Side-chain preferences of a nanobody against a DUF2249 protein

The site on this DUF2249 domain-containing protein from Burkholderiales posed a mixed chemical problem. A strand with backbone groups available for hydrogen bonding lay beside a helix, and both carried hydrophobic side chains among charged ones. A binder had to cover the greasy surface without burying those charges unpartnered.

The target sequence was: MAPKERRSLVFGKFDQLGVNATMELINDQDPVTLRSQFELEKPNLFSWETLESGPEVWRVAVTKLKTKHGAGHCCGACGG

The starting nanobody was: QVQLQESGGGLVQAGGSLRLSCAASRSLDDDYSLNWYRQPPGMQRELVATIRRGGRTNYADSVKGRFTISRDRARNTVYLQMNSLKPEDTGVYYCNALERIPRVGLGISYWGQGTQVTVSS

All structures, and all gains, losses and neutral effects, were computational estimates rather than measurements. Residues are numbered sequentially along each chain, not by an antibody scheme, and every mutation was in the binder.

At the start, the binder's CDR3 loop ran alongside the target strand. Binder G107, S109 and framework residue W111 made backbone hydrogen bonds with target I26, E24 and T22, respectively. Binder I108 lay against target K13 and M23, while binder E99 and R103 formed salt bridges with target K13 and E5.

The variant with L to Y at position 98 and Y to F at position 110, both in CDR3, was predicted to be a better binder than the start and became the running best. Y98 rested on target I26, which leucine had only grazed, and F110 kept the contacts with target L17 and M23 without a hydroxyl. Elsewhere, new hydrogen bonds reached target Q16 and K13, while binder S109 lost its side-chain bond to target E24. Fuller hydrophobic coverage may have helped, but neither mutation could be credited alone.

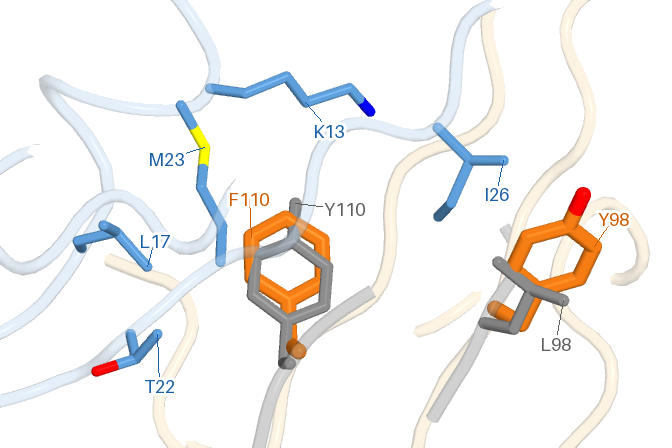
L to Y at position 98 and Y to F at position 110 near target L17, M23 and I26, with old side chains gray, new ones orange and target residues blue. Here and below, any dashes link polar atoms that lie close in one sampled model; only those that persist from model to model count as bonds in the text.

Introducing S to A at position 109 left predicted binding steady, and serine stayed. Alanine kept the backbone hydrogen bond with target E24, suggesting that the hydroxyl added little.

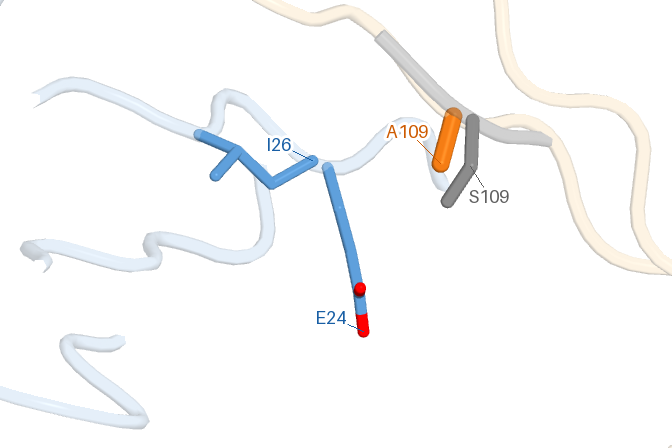
S to A at position 109, with target E24 and I26.

Computationally, the binder carrying L to S at position 106 in CDR3 bound far less favorably than the running best. Leucine had lain against target L25 and N27, and with serine the binder could not be placed reliably. A small polar group probably could not replace that nonpolar surface, and leucine was retained.

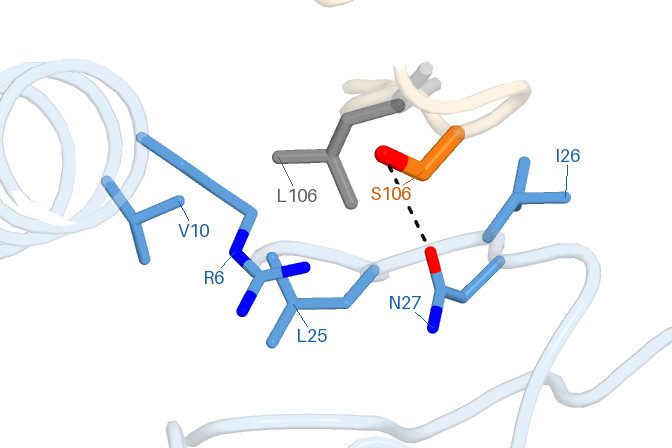
L to S at position 106, with target R6, V10, L25 and N27.

The variant with S to H at position 109 was predicted to be about as good a binder as the running best and was not kept. Histidine preserved the backbone bond and added packing against target E24 and I26, while binder W111 gained a backbone bond with target T22. These additions brought no evident benefit.

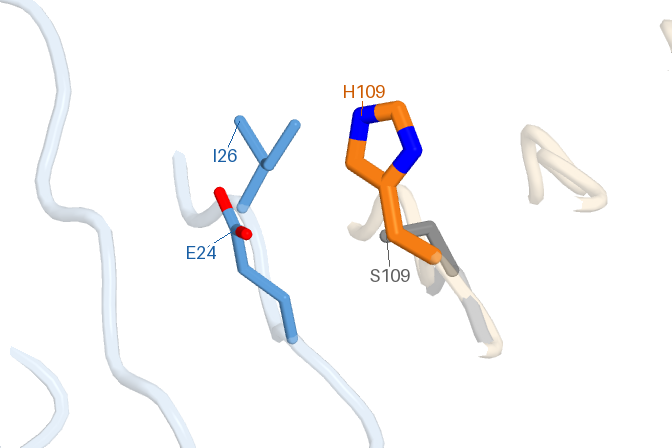
S to H at position 109, beside target E24 and I26.

With V to H at position 104 in CDR3, modelled binding held steady, so valine remained. Both side chains touched target M1, E5 and R6. A backbone hydrogen bond to target R6 and a contact with target N27 were lost as binder G105 paired with target D28, possibly an even trade.

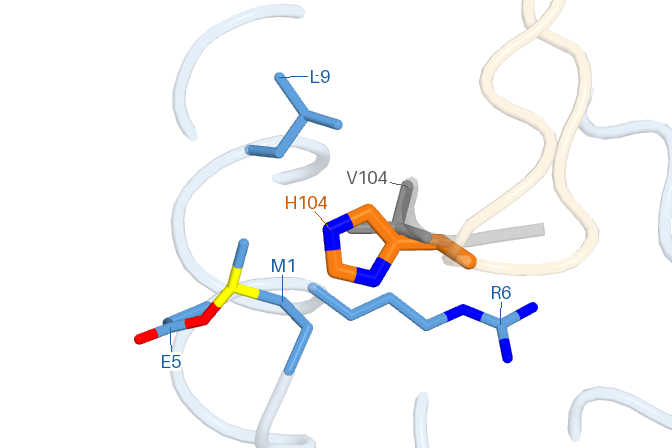
V to H at position 104, with target M1, E5, R6 and L9.

The binder carrying I to Y at position 101 in CDR3 was computed to bind more favorably and became the running best. Tyrosine kept the contact with target L9 and added a hydrogen bond to target K13. A ring tipped with a hydroxyl plausibly suited a helix face where leucine neighbored lysine. Binder I108 also reached target L9, although binder L106 lost its hold on target L25 and N27.

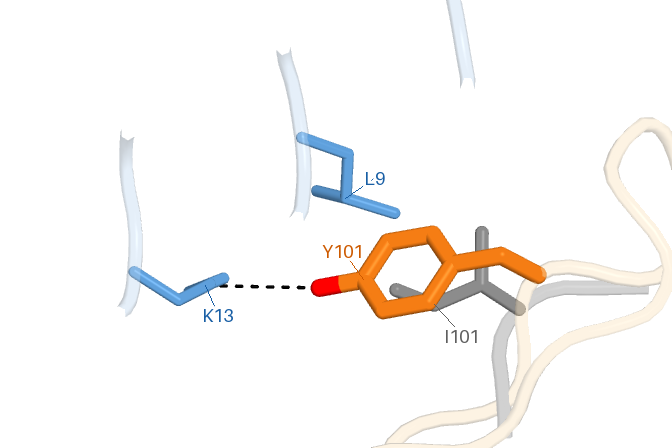
I to Y at position 101, with target L9 and K13.

The variant with Y to R at position 98 was a worse binder in the prediction and was dropped. Arginine still touched target I26, but a flexible, charged chain was probably a poorer partner for isoleucine than an aromatic ring.

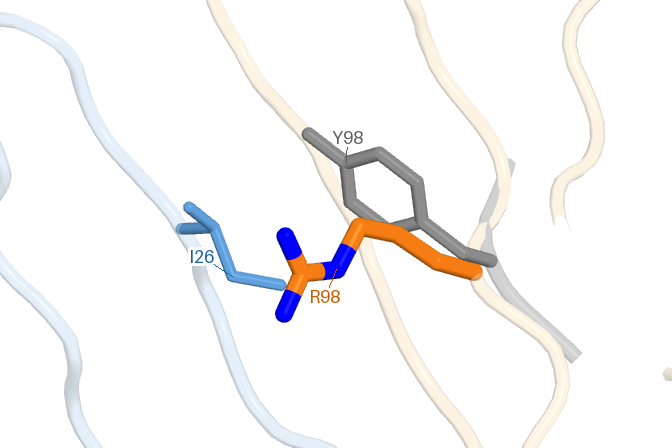
Y to R at position 98, beside target I26.

Introducing Y to K at position 101 gave far looser predicted binding, and tyrosine stayed. The contacts with target L9 and K13 vanished, lysine found no lasting partner, and the binder sat differently. Lost packing and repulsion from target K13 may both have contributed.

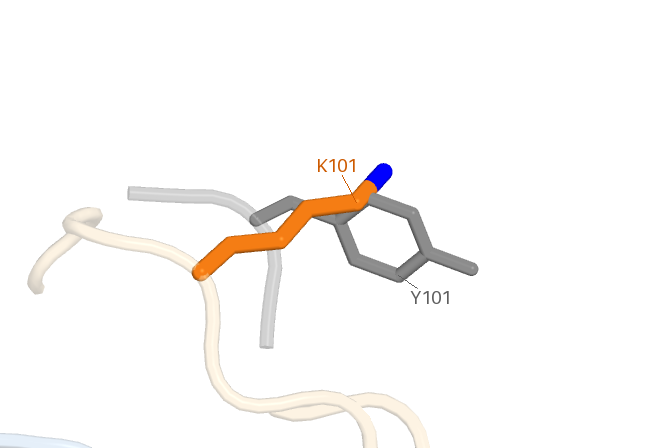
Y to K at position 101, with the old binder laid onto the new pose.

Computationally, the binder carrying Y to Q at position 98 and G to I at position 107 bound comparably to the running best, which stood. Glutamine hardly reached target I26, whereas I107 leaned on that residue and kept its backbone bond. One position may have made up for the other.

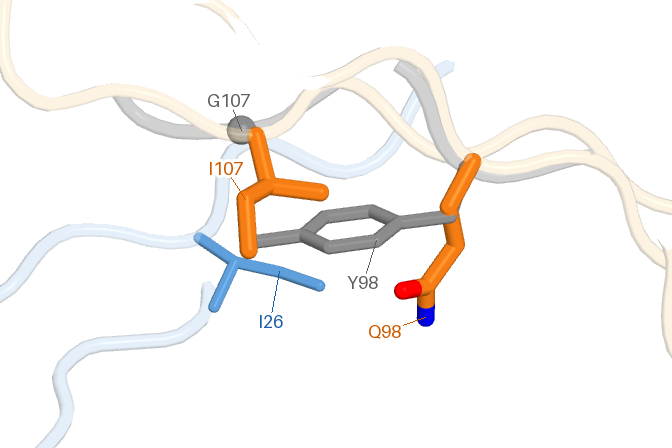
Y to Q at position 98 and G to I at position 107, with target I26.

The variant with N to D at position 58 in CDR2 was predicted to bind about as well as the running best and was set aside. Neither residue made lasting contact with the target, so the added charge presumably had little to act on.

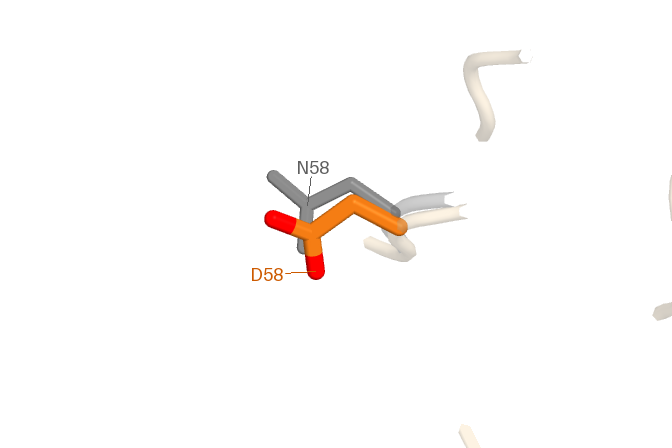
N to D at position 58, with the old binder superimposed on the new pose.

With G to Y at position 107 and S to G at position 109, modelled binding loosened, and neither was kept. Both backbone bonds survived, Y107 met target I26, and binder Y98 gained hydrogen bonds to target E24 and R59. However, binder I108 lost contact with target K13. That loss, or glycine's flexibility, may have outweighed the gains.

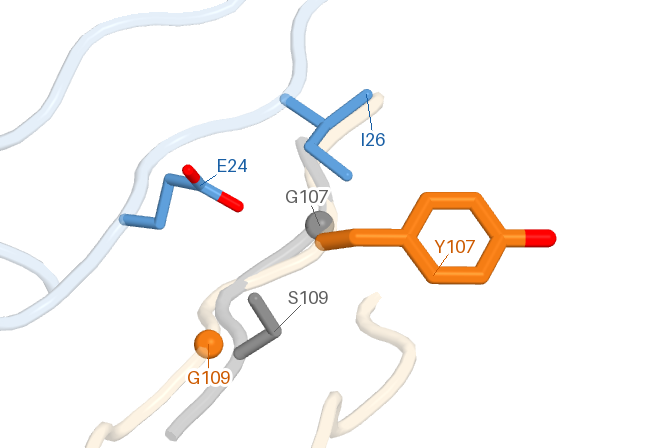
G to Y at position 107 and S to G at position 109, with target E24 and I26.

The binder carrying I to Y at position 108 and S to N at position 109 was computed to bind far less favorably and was discarded. I108 had nestled among target L9, K13, M23 and L25, between helix and strand, and the variant had no dependable bound arrangement. Tyrosine may have been too bulky there, although asparagine's share could not be separated.

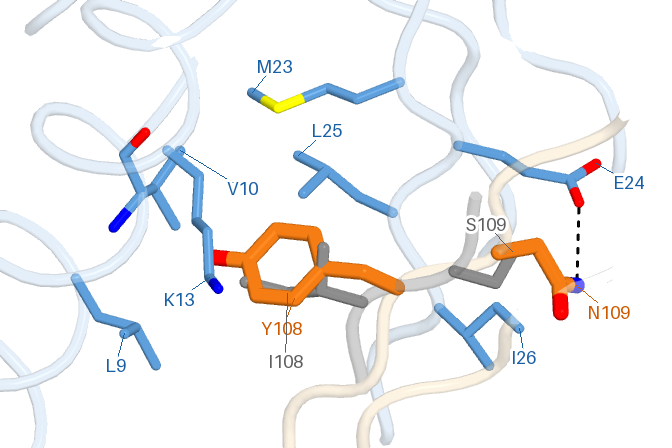
I to Y at position 108 and S to N at position 109, with target L9, K13, M23, E24 and L25.

The variant with I to G at position 108 was predicted to be a far worse binder, so isoleucine remained. Glycine gave up the packing between helix and strand, only brushing target E24, and the binder shifted. This suggested that the isoleucine side chain anchored the loop.

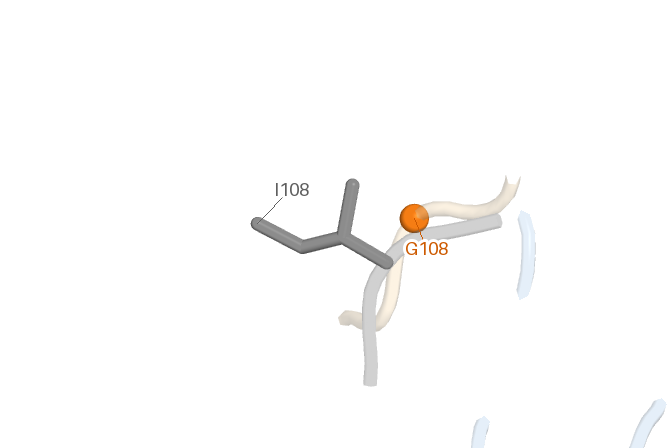
I to G at position 108, with the old binder laid onto the new pose.

Introducing Y to W at position 98 and Y to V at position 101 greatly loosened predicted binding, and both tyrosines stayed. They had engaged target I26, L9 and K13, but the variant yielded no trustworthy complex. Its contacts therefore could not show whether the larger ring, the shorter valine or both were responsible.

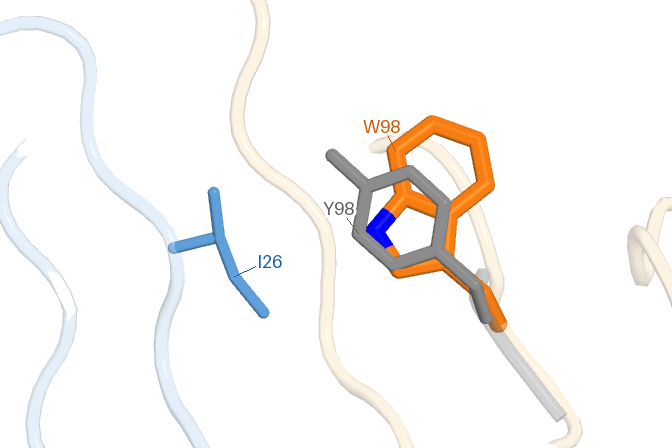
Y to W at position 98 near target I26, with the variant laid onto the earlier design's pose.

Computationally, the binder carrying S to W at position 109 bound far less favorably and was not kept. Like histidine earlier, tryptophan held the backbone bond and touched target E24 and I26. The contacts did not explain the difference, though the larger ring may have strained the fit.

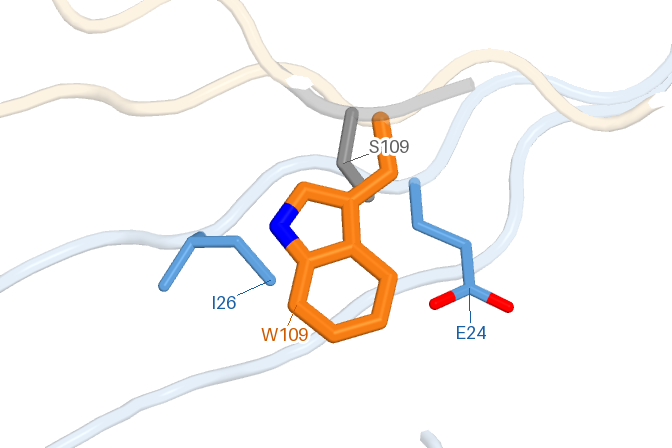
S to W at position 109, with target E24 and I26.

The variant with S to G at position 109 alone was predicted to be a worse binder, and serine again stayed. The backbone bond with target E24 persisted, and binder Q1 gained a hydrogen bond to target G18. Since alanine had been tolerated, glycine's weak preference for strand geometry seemed a likelier cause than the missing hydroxyl.

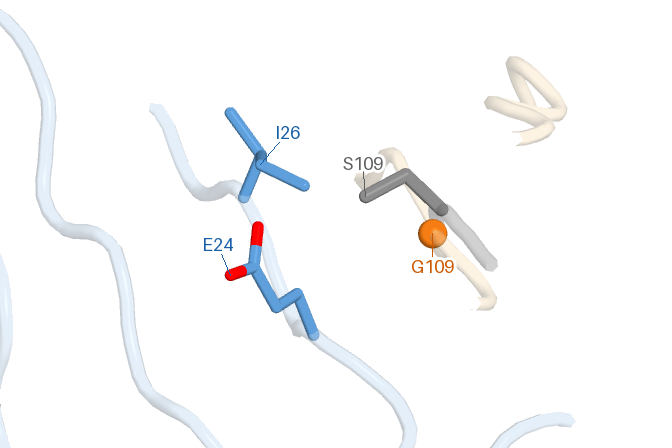
S to G at position 109, beside target E24 and I26.

With D to E at position 29 in CDR1, expected binding held steady, and aspartate was retained. Either acid formed a salt bridge with target K13, so the extra length appeared unimportant.

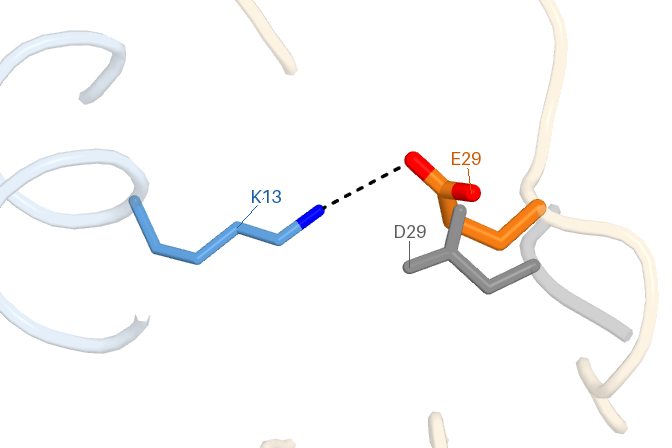
D to E at position 29, with target K13.

The binder carrying R to L at position 26 in CDR1 was computed to bind more favorably and became the running best. Arginine had held a positive charge near target K13, whereas leucine had no persistent target contact, so relief of repulsion was the likely benefit. Binder S27 gained a backbone hydrogen bond to that lysine, while binder Y101 lost its bond to it and binder I108 lost contact with target L9.

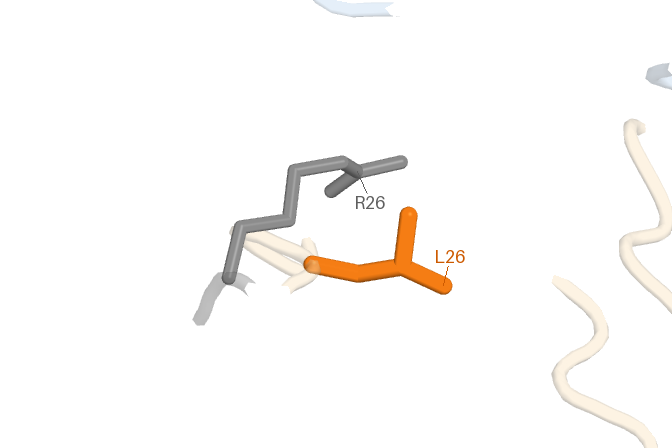
R to L at position 26, with the old binder superimposed on the new pose.

Introducing Y to I at position 101 and V to I at position 104 loosened predicted binding, and neither was adopted. I101 still touched target L9, and position 104 kept target E5 while exchanging target A2 for R6. The result agreed with the earlier preference for tyrosine at position 101, but did not isolate it.

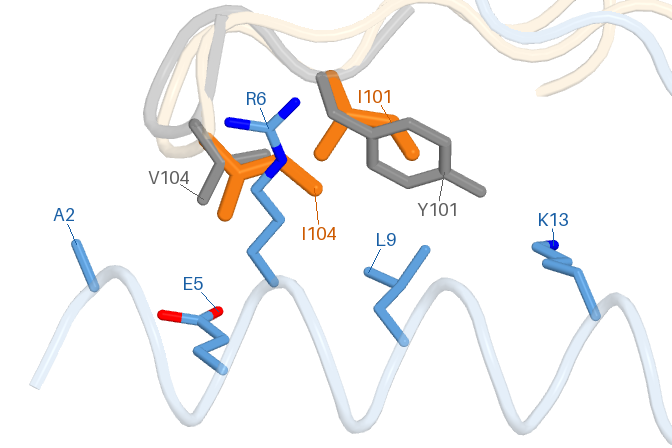
Y to I at position 101 and V to I at position 104, with target A2, E5, R6, L9 and K13.

The best design overall carried R to L at position 26, L to Y at position 98, I to Y at position 101 and Y to F at position 110. It was predicted to bind far better than the start, with moderate confidence in the modelled interface.

Its sequence was: QVQLQESGGGLVQAGGSLRLSCAASLSLDDDYSLNWYRQPPGMQRELVATIRRGGRTNYADSVKGRFTISRDRARNTVYLQMNSLKPEDTGVYYCNAYERYPRVGLGISFWGQGTQVTVSS

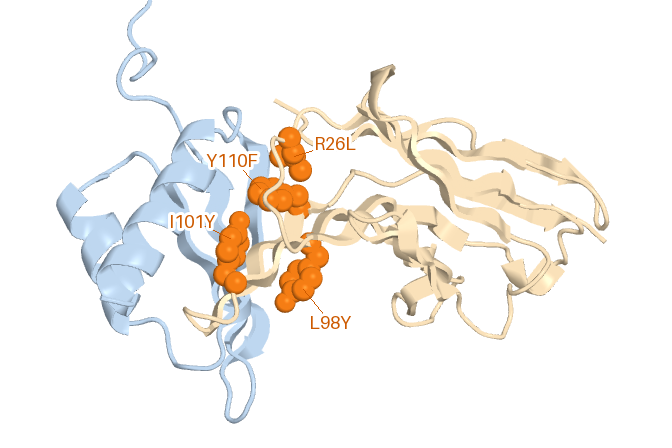
The whole final complex, with the target pale blue, the binder pale orange and side chains that differ from the start as orange spheres.

Taken together, the predictions favored a CDR3 that paired its backbone with the target, through binder G105, G107 and S109 against target D28, I26 and E24. They favored hydrophobic side chains around that pairing: isoleucine at position 108 between helix and strand, phenylalanine at 110 over target L17 and M23, and tyrosines at 98 and 101 over target I26 and L9. Leucine was strongly preferred to serine at position 106, even though its contacts varied between designs. Position 109 accepted serine, alanine or histidine, and position 104 valine or histidine.

Around target K13, the predictions favored acidic partners, supplied by binder D29 and E99, and no positive charge at binder position 26 or 101. They also argued against arginine at position 98, glycine at 108 or 109, and tryptophan at 109. Extra contacts alone did not reliably improve predicted binding, which was best where the strand pairing, the hydrophobic packing and the charge match around target K13 held together.